# Design review: a minibinder against a putative Escherichia coli adhesin

The starting design is a 64-residue minibinder: DPVEPDIVGDFQVNATEEEVKTGKLKVVADNPNAKVEILSFDAKKKALRLAISGESATVKFVLA

Its target is a putative adhesin from Escherichia coli: MGGSFTVNAGGLASNTTVGHRGTLTLAAGGSLSGRTQLSKGASMVLNGDVVSTGDIVNAGEIRFDNQTTPDAALSRAVAKGDSPVTFHKLTTSNLTGQGGTINMRVRLDGSNTSDQLVINGGQATGKTWLAFTNVGNSNLGVATSGQGIRVVDAQNGATTEEGAFALSRPLQAGAFNYTLNRDSDEDWYLRQ

A model of the two together, with the target as the first chain:
Amino acid sequence: MGGSFTVNAGGLASNTTVGHRGTLTLAAGGSLSGRTQLSKGASMVLNGDVVSTGDIVNAGEIRFDNQTTPDAALSRAVAKGDSPVTFHKLTTSNLTGQGGTINMRVRLDGSNTSDQLVINGGQATGKTWLAFTNVGNSNLGVATSGQGIRVVDAQNGATTEEGAFALSRPLQAGAFNYTLNRDSDEDWYLRQ
Amino acid sequence: DPVEPDIVGDFQVNATEEEVKTGKLKVVADNPNAKVEILSFDAKKKALRLAISGESATVKFVLA
């Protein structure tokens, strides 16, 4: 494990390259601009909603995490034994997948809630693996309704290539198997 | 030969070019085993380009 850097709330990192052992952590309210490049083996950790006004080039791993809190706040949450999962959004103008992974959290309990990737005005291209962790309660899954759970949101004229995303591993809860589906509105949904 | 840094990027700072040049702006890491090197400064964007390597650290900008 190599060097690590945290962009705190209100901070802006631009034109950042994360090498094969590096970790870039963004607190809630941290921002990116320009080209952000994650090499194979690099990690980017999101502790809240993050906006990139440029391009993210991902050959590494992007991961959502709940906690940006000091040790005291973490200790109180653990003592209560039921820390809520707060879902976050990663917004970027462009996403160029180079075989990297985005690890996302989802509730497969009918609430239609999850982390989200937002493509704002640009394109999602290349290949990105999506890996989902079910953080729902002990329920064993529920069939989706309507379009399902929106996990990729293409906004402001953004496009996503048909092959831009795929599940890195099967997503199951109880008797339900969920698939990743691209709809005609460029958005991507988990459906049962 | 220089070791390739783990992270290179531009970071917004609230400092003038003079404060950077004279060393009044300090880049402080909370881990002495983290290496932080100032590569350049863009005064118009107030963007300090850093190379970061070594152990994990939080980096702060302190104006003397």

The binder's first strand lies along the target, with Asp6, Val8, Asp10 and Gln12 making backbone hydrogen bonds to target Gly19, Thr17, Ser14 and Leu12, respectively. Binder Ile7, Phe11, Ile52 and Val59 gather around target Phe5. All structures and outcomes here are computed, with no experiment behind them.

## Around target Phe5 and Leu12

The first mutant, Val59Phe, replaces a strand 5 valine that rests against target Phe5. Bottom line on Val59Phe: predicted binding is much improved, and the edit is kept. Phe59 meets the same ring, while binder Ile52 gains contact with target Gly3. The larger aromatic side chain probably fills the space beside Phe5 better.

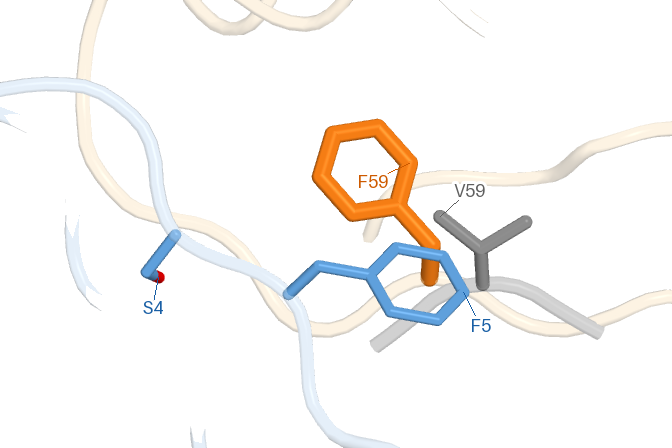
Val59Phe beside target Ser4 and Phe5, with the old side chain gray, the new one orange and target residues blue. Dashes in these pictures mark polar contacts in a single prediction; the text counts only contacts that most of the models share.

Gln12Lys alters a strand 1 residue that lies against target Leu12 and pairs with its backbone. The predicted change in binding is a large increase, so Lys12 is carried forward. It keeps those contacts, while binder Asp10 loses its hydrogen bond to target Asn15. The contacts do not explain the gain.

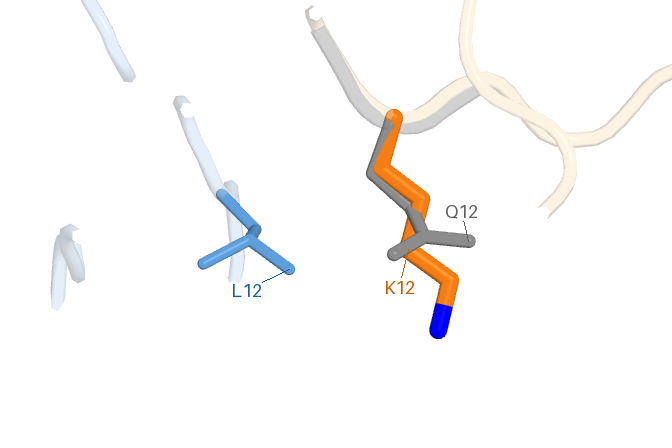
Gln12Lys beside target Leu12.

## The first strand and the residues beyond it

The next mutant combines Ile7Ala, Gly9Thr and Lys12Trp. Ile7 touches target Ser4 and Phe5, Gly9 grazes target Ser14 through Thr16, and Lys12 pairs with target Leu12. My read on the prediction: a large loss in affinity against the best design so far, and the edits are dropped.

Thr9 adds packing with target Phe5 and Thr16 and hydrogen bonds to Ser14 and Thr16. However, Ala7 loses Ser4, Trp12 has no stable partner, and contacts around binder Ser56 and Ala57 rearrange. Losing the Leu12 pairing may outweigh the additions, though no edit is isolated.

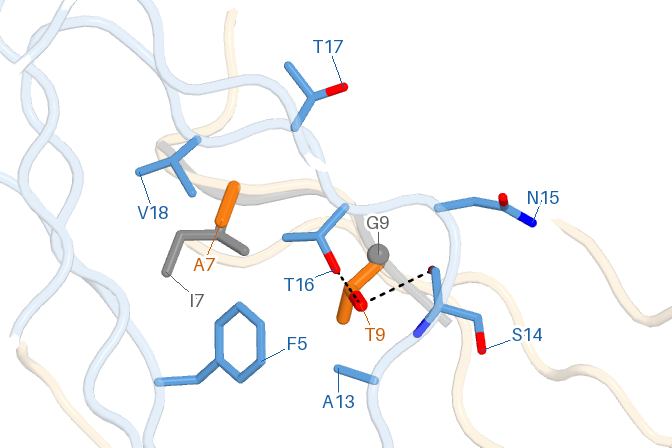
Ile7Ala and Gly9Thr with target Phe5 and Ala13 through Val18.

Asn14Asp changes a binder loop residue with no lasting target contact. The change is predicted to be about neutral for binding and is not kept. Asp14 also stays clear, presumably leaving its charge little to act on.

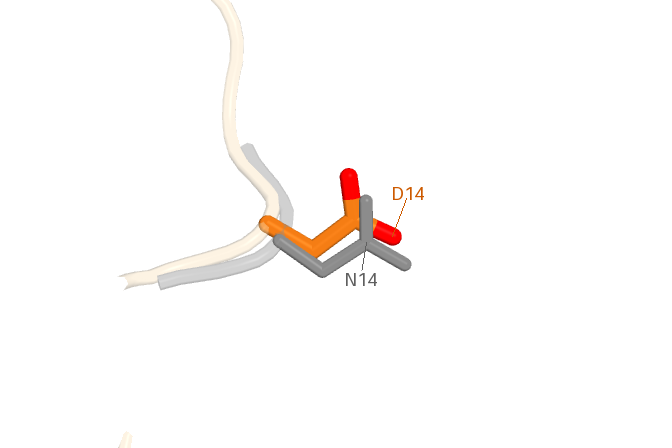
Asn14Asp, with no target residue near enough to draw.

Glu17Leu edits the binder's first helix, where the glutamate does not engage the target. In the model, it leaves binding essentially as is and is set aside. The leucine finds no target surface to bury itself against.

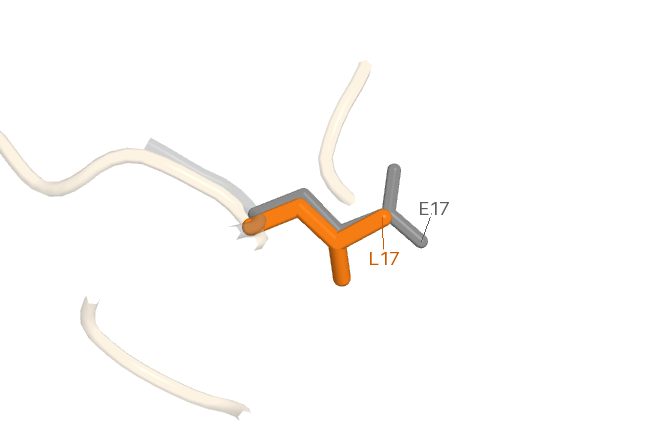
Glu17Leu, with the target out of drawing range.

## The paired strand and its supporting strands

Val8His, Asp10Gln and Ser53Thr come together. Val8 pairs with target Thr17, Asp10 pairs with and leans on target Ser14, and Ser53 brushes target Gly3. The computed consequence is that binding worsens greatly, so none is retained. The model cannot place this mutant reliably, leaving no new contacts to interpret. Disturbed strand pairing is one possible cause.

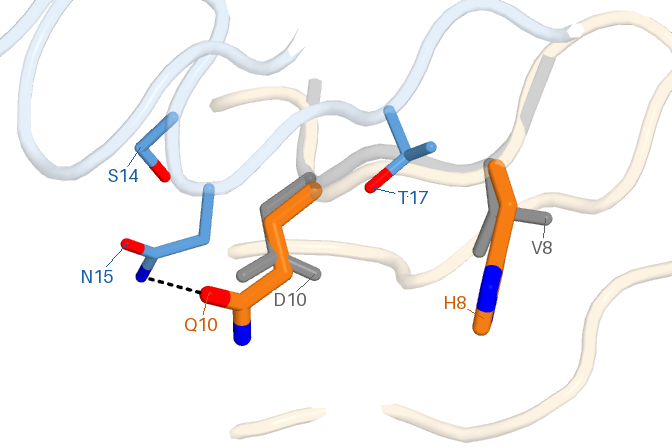
Asp10Gln and Val8His with target Ser14, Asn15 and Thr17.

Ile7Met, Asp10Asn and Phe59Ser replace residues that contact target Ser4 and Phe5, Ser14, and Phe5, respectively. Bottom line on this mutant: much poorer predicted binding, and it is discarded. Met7 additionally reaches target Thr16, Val18, Thr23 and Leu24, Asn10 keeps the backbone pairing, and Ser59 still touches Phe5. Binder Arg49 and Ser56 lose their hydrogen bonds to the target. A small polar serine probably covers Phe5 poorly, although the other edits may contribute.

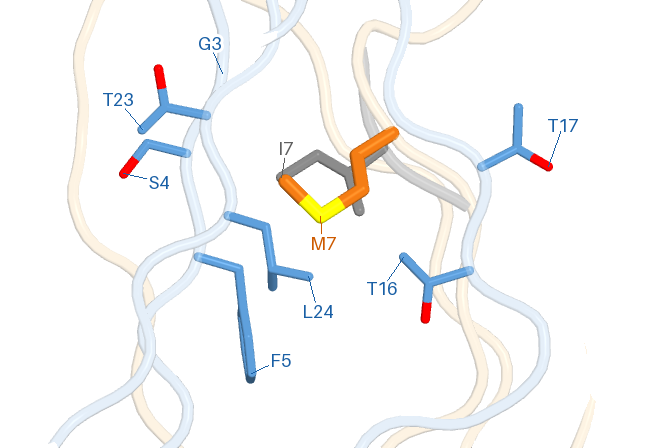
Ile7Met with target residues including Ser4, Phe5, Thr16, Thr23 and Leu24.

Another mutant carries Arg49Ile, Glu55Asp and Phe59Lys. Arg49 hydrogen-bonds to the backbone of target Asn15, Glu55 skims target Gly2 and Gly3, and Phe59 sits against target Phe5. The predicted change in binding is a large decrease, and the edits are left behind. No dependable bound arrangement emerges. Placing a charge in the hydrophobic cluster and removing arginine's hydrogen-bonding group are both plausible costs.

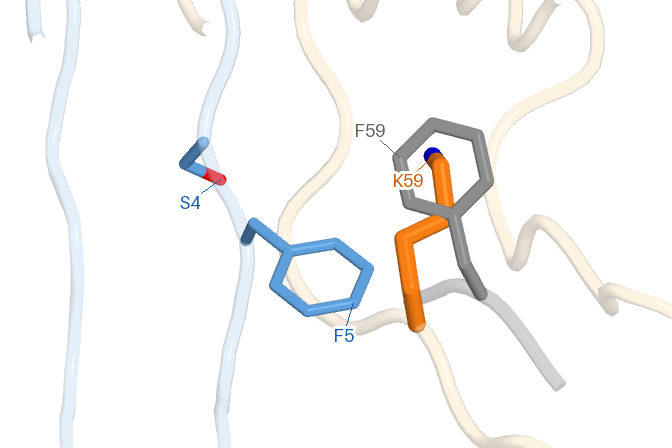
Phe59Lys beside target Ser4 and Phe5.

## Around the target's N-terminus

Asp1Gly, Glu4Pro and Ser56Pro all fall in binder loops. Asp1 and Glu4 have no persistent target partners, while Ser56 hydrogen-bonds to the backbone of target Gly2. My read on these edits: a predicted gain in affinity, and all three join the best design so far.

Pro56 trades the hydrogen bond for packing against target Met1 and Gly2, while Gly1 and Pro4 remain unengaged. The new packing or stiffer loops could be responsible, but the credit cannot be divided.

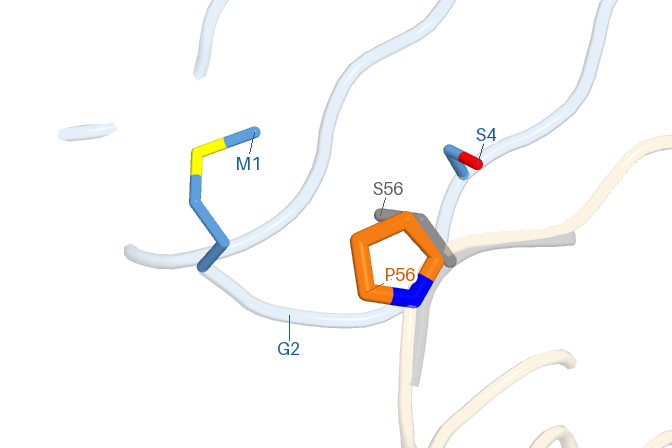
Ser56Pro with target Met1, Gly2 and Ser4.

Leu50Met changes a strand 4 residue that only just reaches target Phe5. The change is roughly neutral for modelled binding, so Leu50 stays. Methionine makes fuller contact with Phe5, but the cost of ordering its flexible side chain may cancel the benefit.

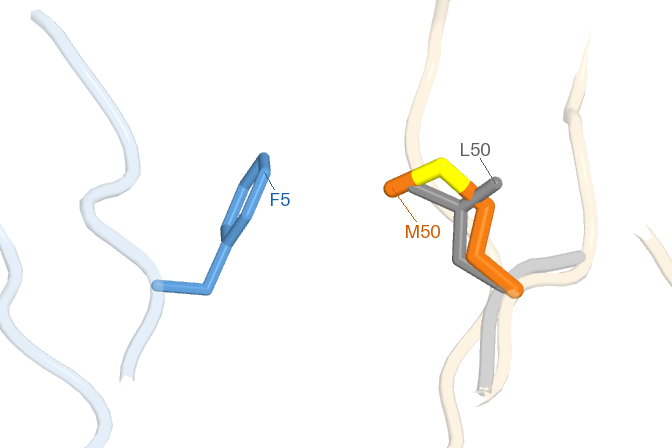
Leu50Met beside target Phe5.

## The two ends of the first strand

Asp6Lys, Phe11Val and Leu50Lys form the next mutant. Asp6 lies against target Gly2 and Gly3, hydrogen-bonds to the Gly3 and Gly19 backbones, and makes a salt bridge with target Arg21. Phe11 contacts target Phe5, Val7 and Ala13, and Leu50 grazes Phe5.

These edits in the binder greatly weaken predicted binding and are dropped. The bound position is too uncertain to give contacts. Charge reversal near Arg21, a smaller side chain at 11 and a lysine near Phe5 could each be costly.

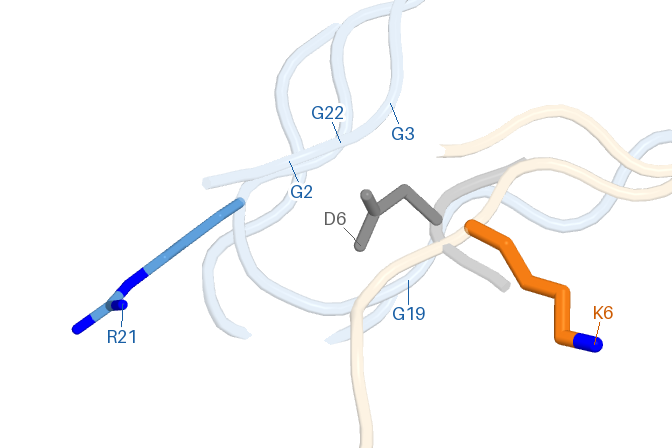
Asp6Lys with target Gly2, Gly3, Gly19, Arg21 and Gly22.

Asp6Lys returns with Phe11Tyr and Lys12Arg, replacing the partners of target Arg21, the Phe5 patch and Leu12. The expected consequence is that binding worsens sharply, and the best design so far stands. Again, no trustworthy complex is modelled. The shared Asp6Lys suggests repulsion from Arg21, but that edit is never tested alone.

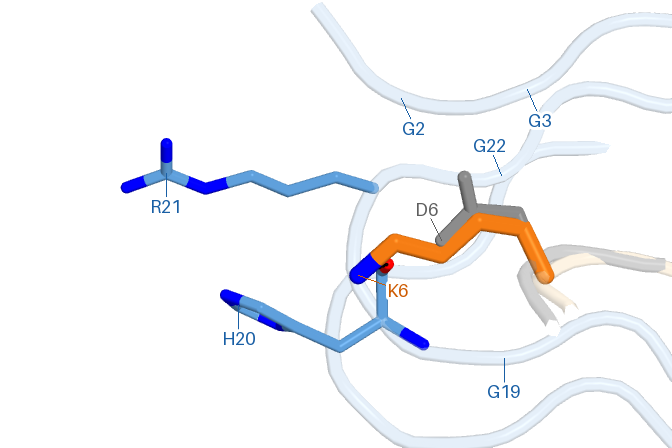
Asp6Lys with target Gly2, Gly3 and Gly19 through Gly22.

## The Phe5 patch and the adjoining loop

Phe11Leu alone removes the ring that spans target Phe5, Val7 and Ala13. Bottom line on Phe11Leu: poorer predicted binding, so Phe11 stays. Leucine retains only Phe5. Being hydrophobic is apparently not enough here, and the reach and shape of phenylalanine seem to matter.

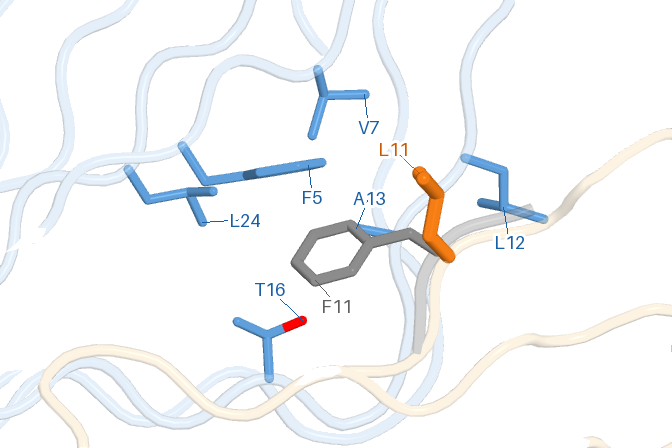
Phe11Leu with target residues including Phe5, Val7 and Ala13.

Glu55Gln removes the charge from a loop residue in light contact with target Gly2 and Gly3. The predicted change in binding is essentially none, and the edit is not adopted. Gln55 makes the same glancing contact, suggesting that this charge matters little.

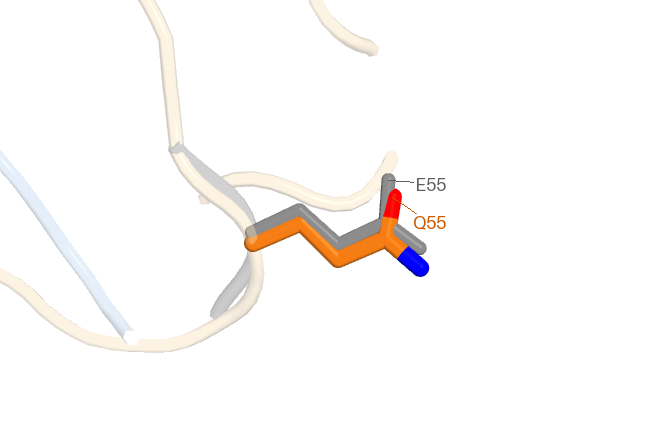
Glu55Gln, with no target residue close enough to show.

Phe11Tyr, Ile52Glu and Ser53Ala are made together. Phe11 covers target Phe5, Val7 and Ala13, Ile52 rests on target Gly3 and Phe5, and Ser53 brushes Gly3. My read on this mutant: a large predicted loss in affinity, so it is not kept.

Tyr11 loses Val7, Ala53 has no stable contact, and binder Phe61 loses target Phe5. Glu52 keeps its packing and adds a hydrogen bond to the backbone of target Ser4, while binder Ile7 extends its contacts. These additions probably fail to repay the cost of putting polar groups in a hydrophobic patch, though the edits cannot be separated.

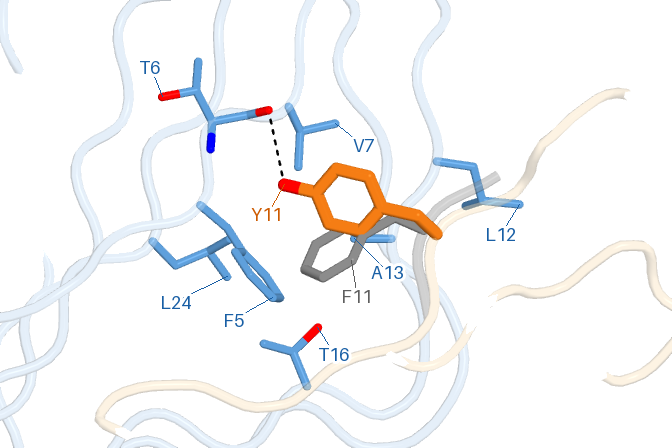
Phe11Tyr with target residues including Phe5, Val7, Ala13 and Leu24.

## The whole interface

The best design overall carries Asp1Gly, Glu4Pro, Gln12Lys, Ser56Pro and Val59Phe. It is predicted to bind far better than the start, with a confidently modelled interface.

Final sequence: GPVPPDIVGDFKVNATEEEVKTGKLKVVADNPNAKVEILSFDAKKKALRLAISGEPATFKFVLA

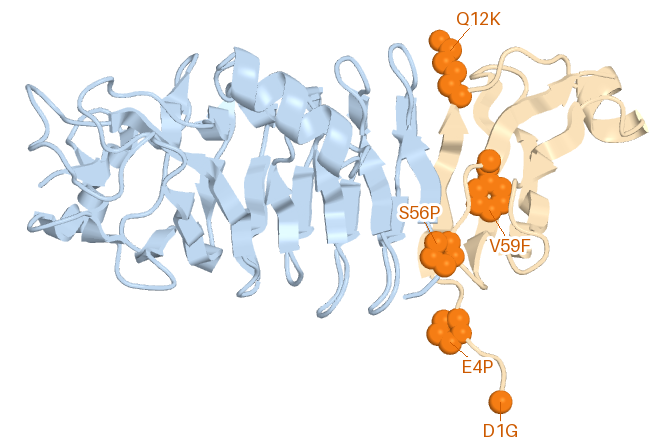
The final complex, with the target pale blue, the binder pale orange and side chains that differ from the start as orange spheres.

The predictions favor a binder that pairs its backbone with the target through positions 6, 8, 10 and 12, and surrounds target Phe5 with hydrophobic side chains at 7, 11, 52, 59 and 61. Single edits support phenylalanine at 11 and 59 and lysine at 12. Support for Asp6 opposite target Arg21, Arg49 by target Asn15 and Pro56 against the target's N-terminus rests on contacts and combined edits.

The same predictions argue against shrinking Phe11 and, less directly, against positive charge at 6 or polar and charged replacements around target Phe5. Single edits at binder positions 14, 17, 50 and 55 offer little. New contacts alone are a poor guide, since the favored designs also preserve the strand pairing and the hydrophobic cluster.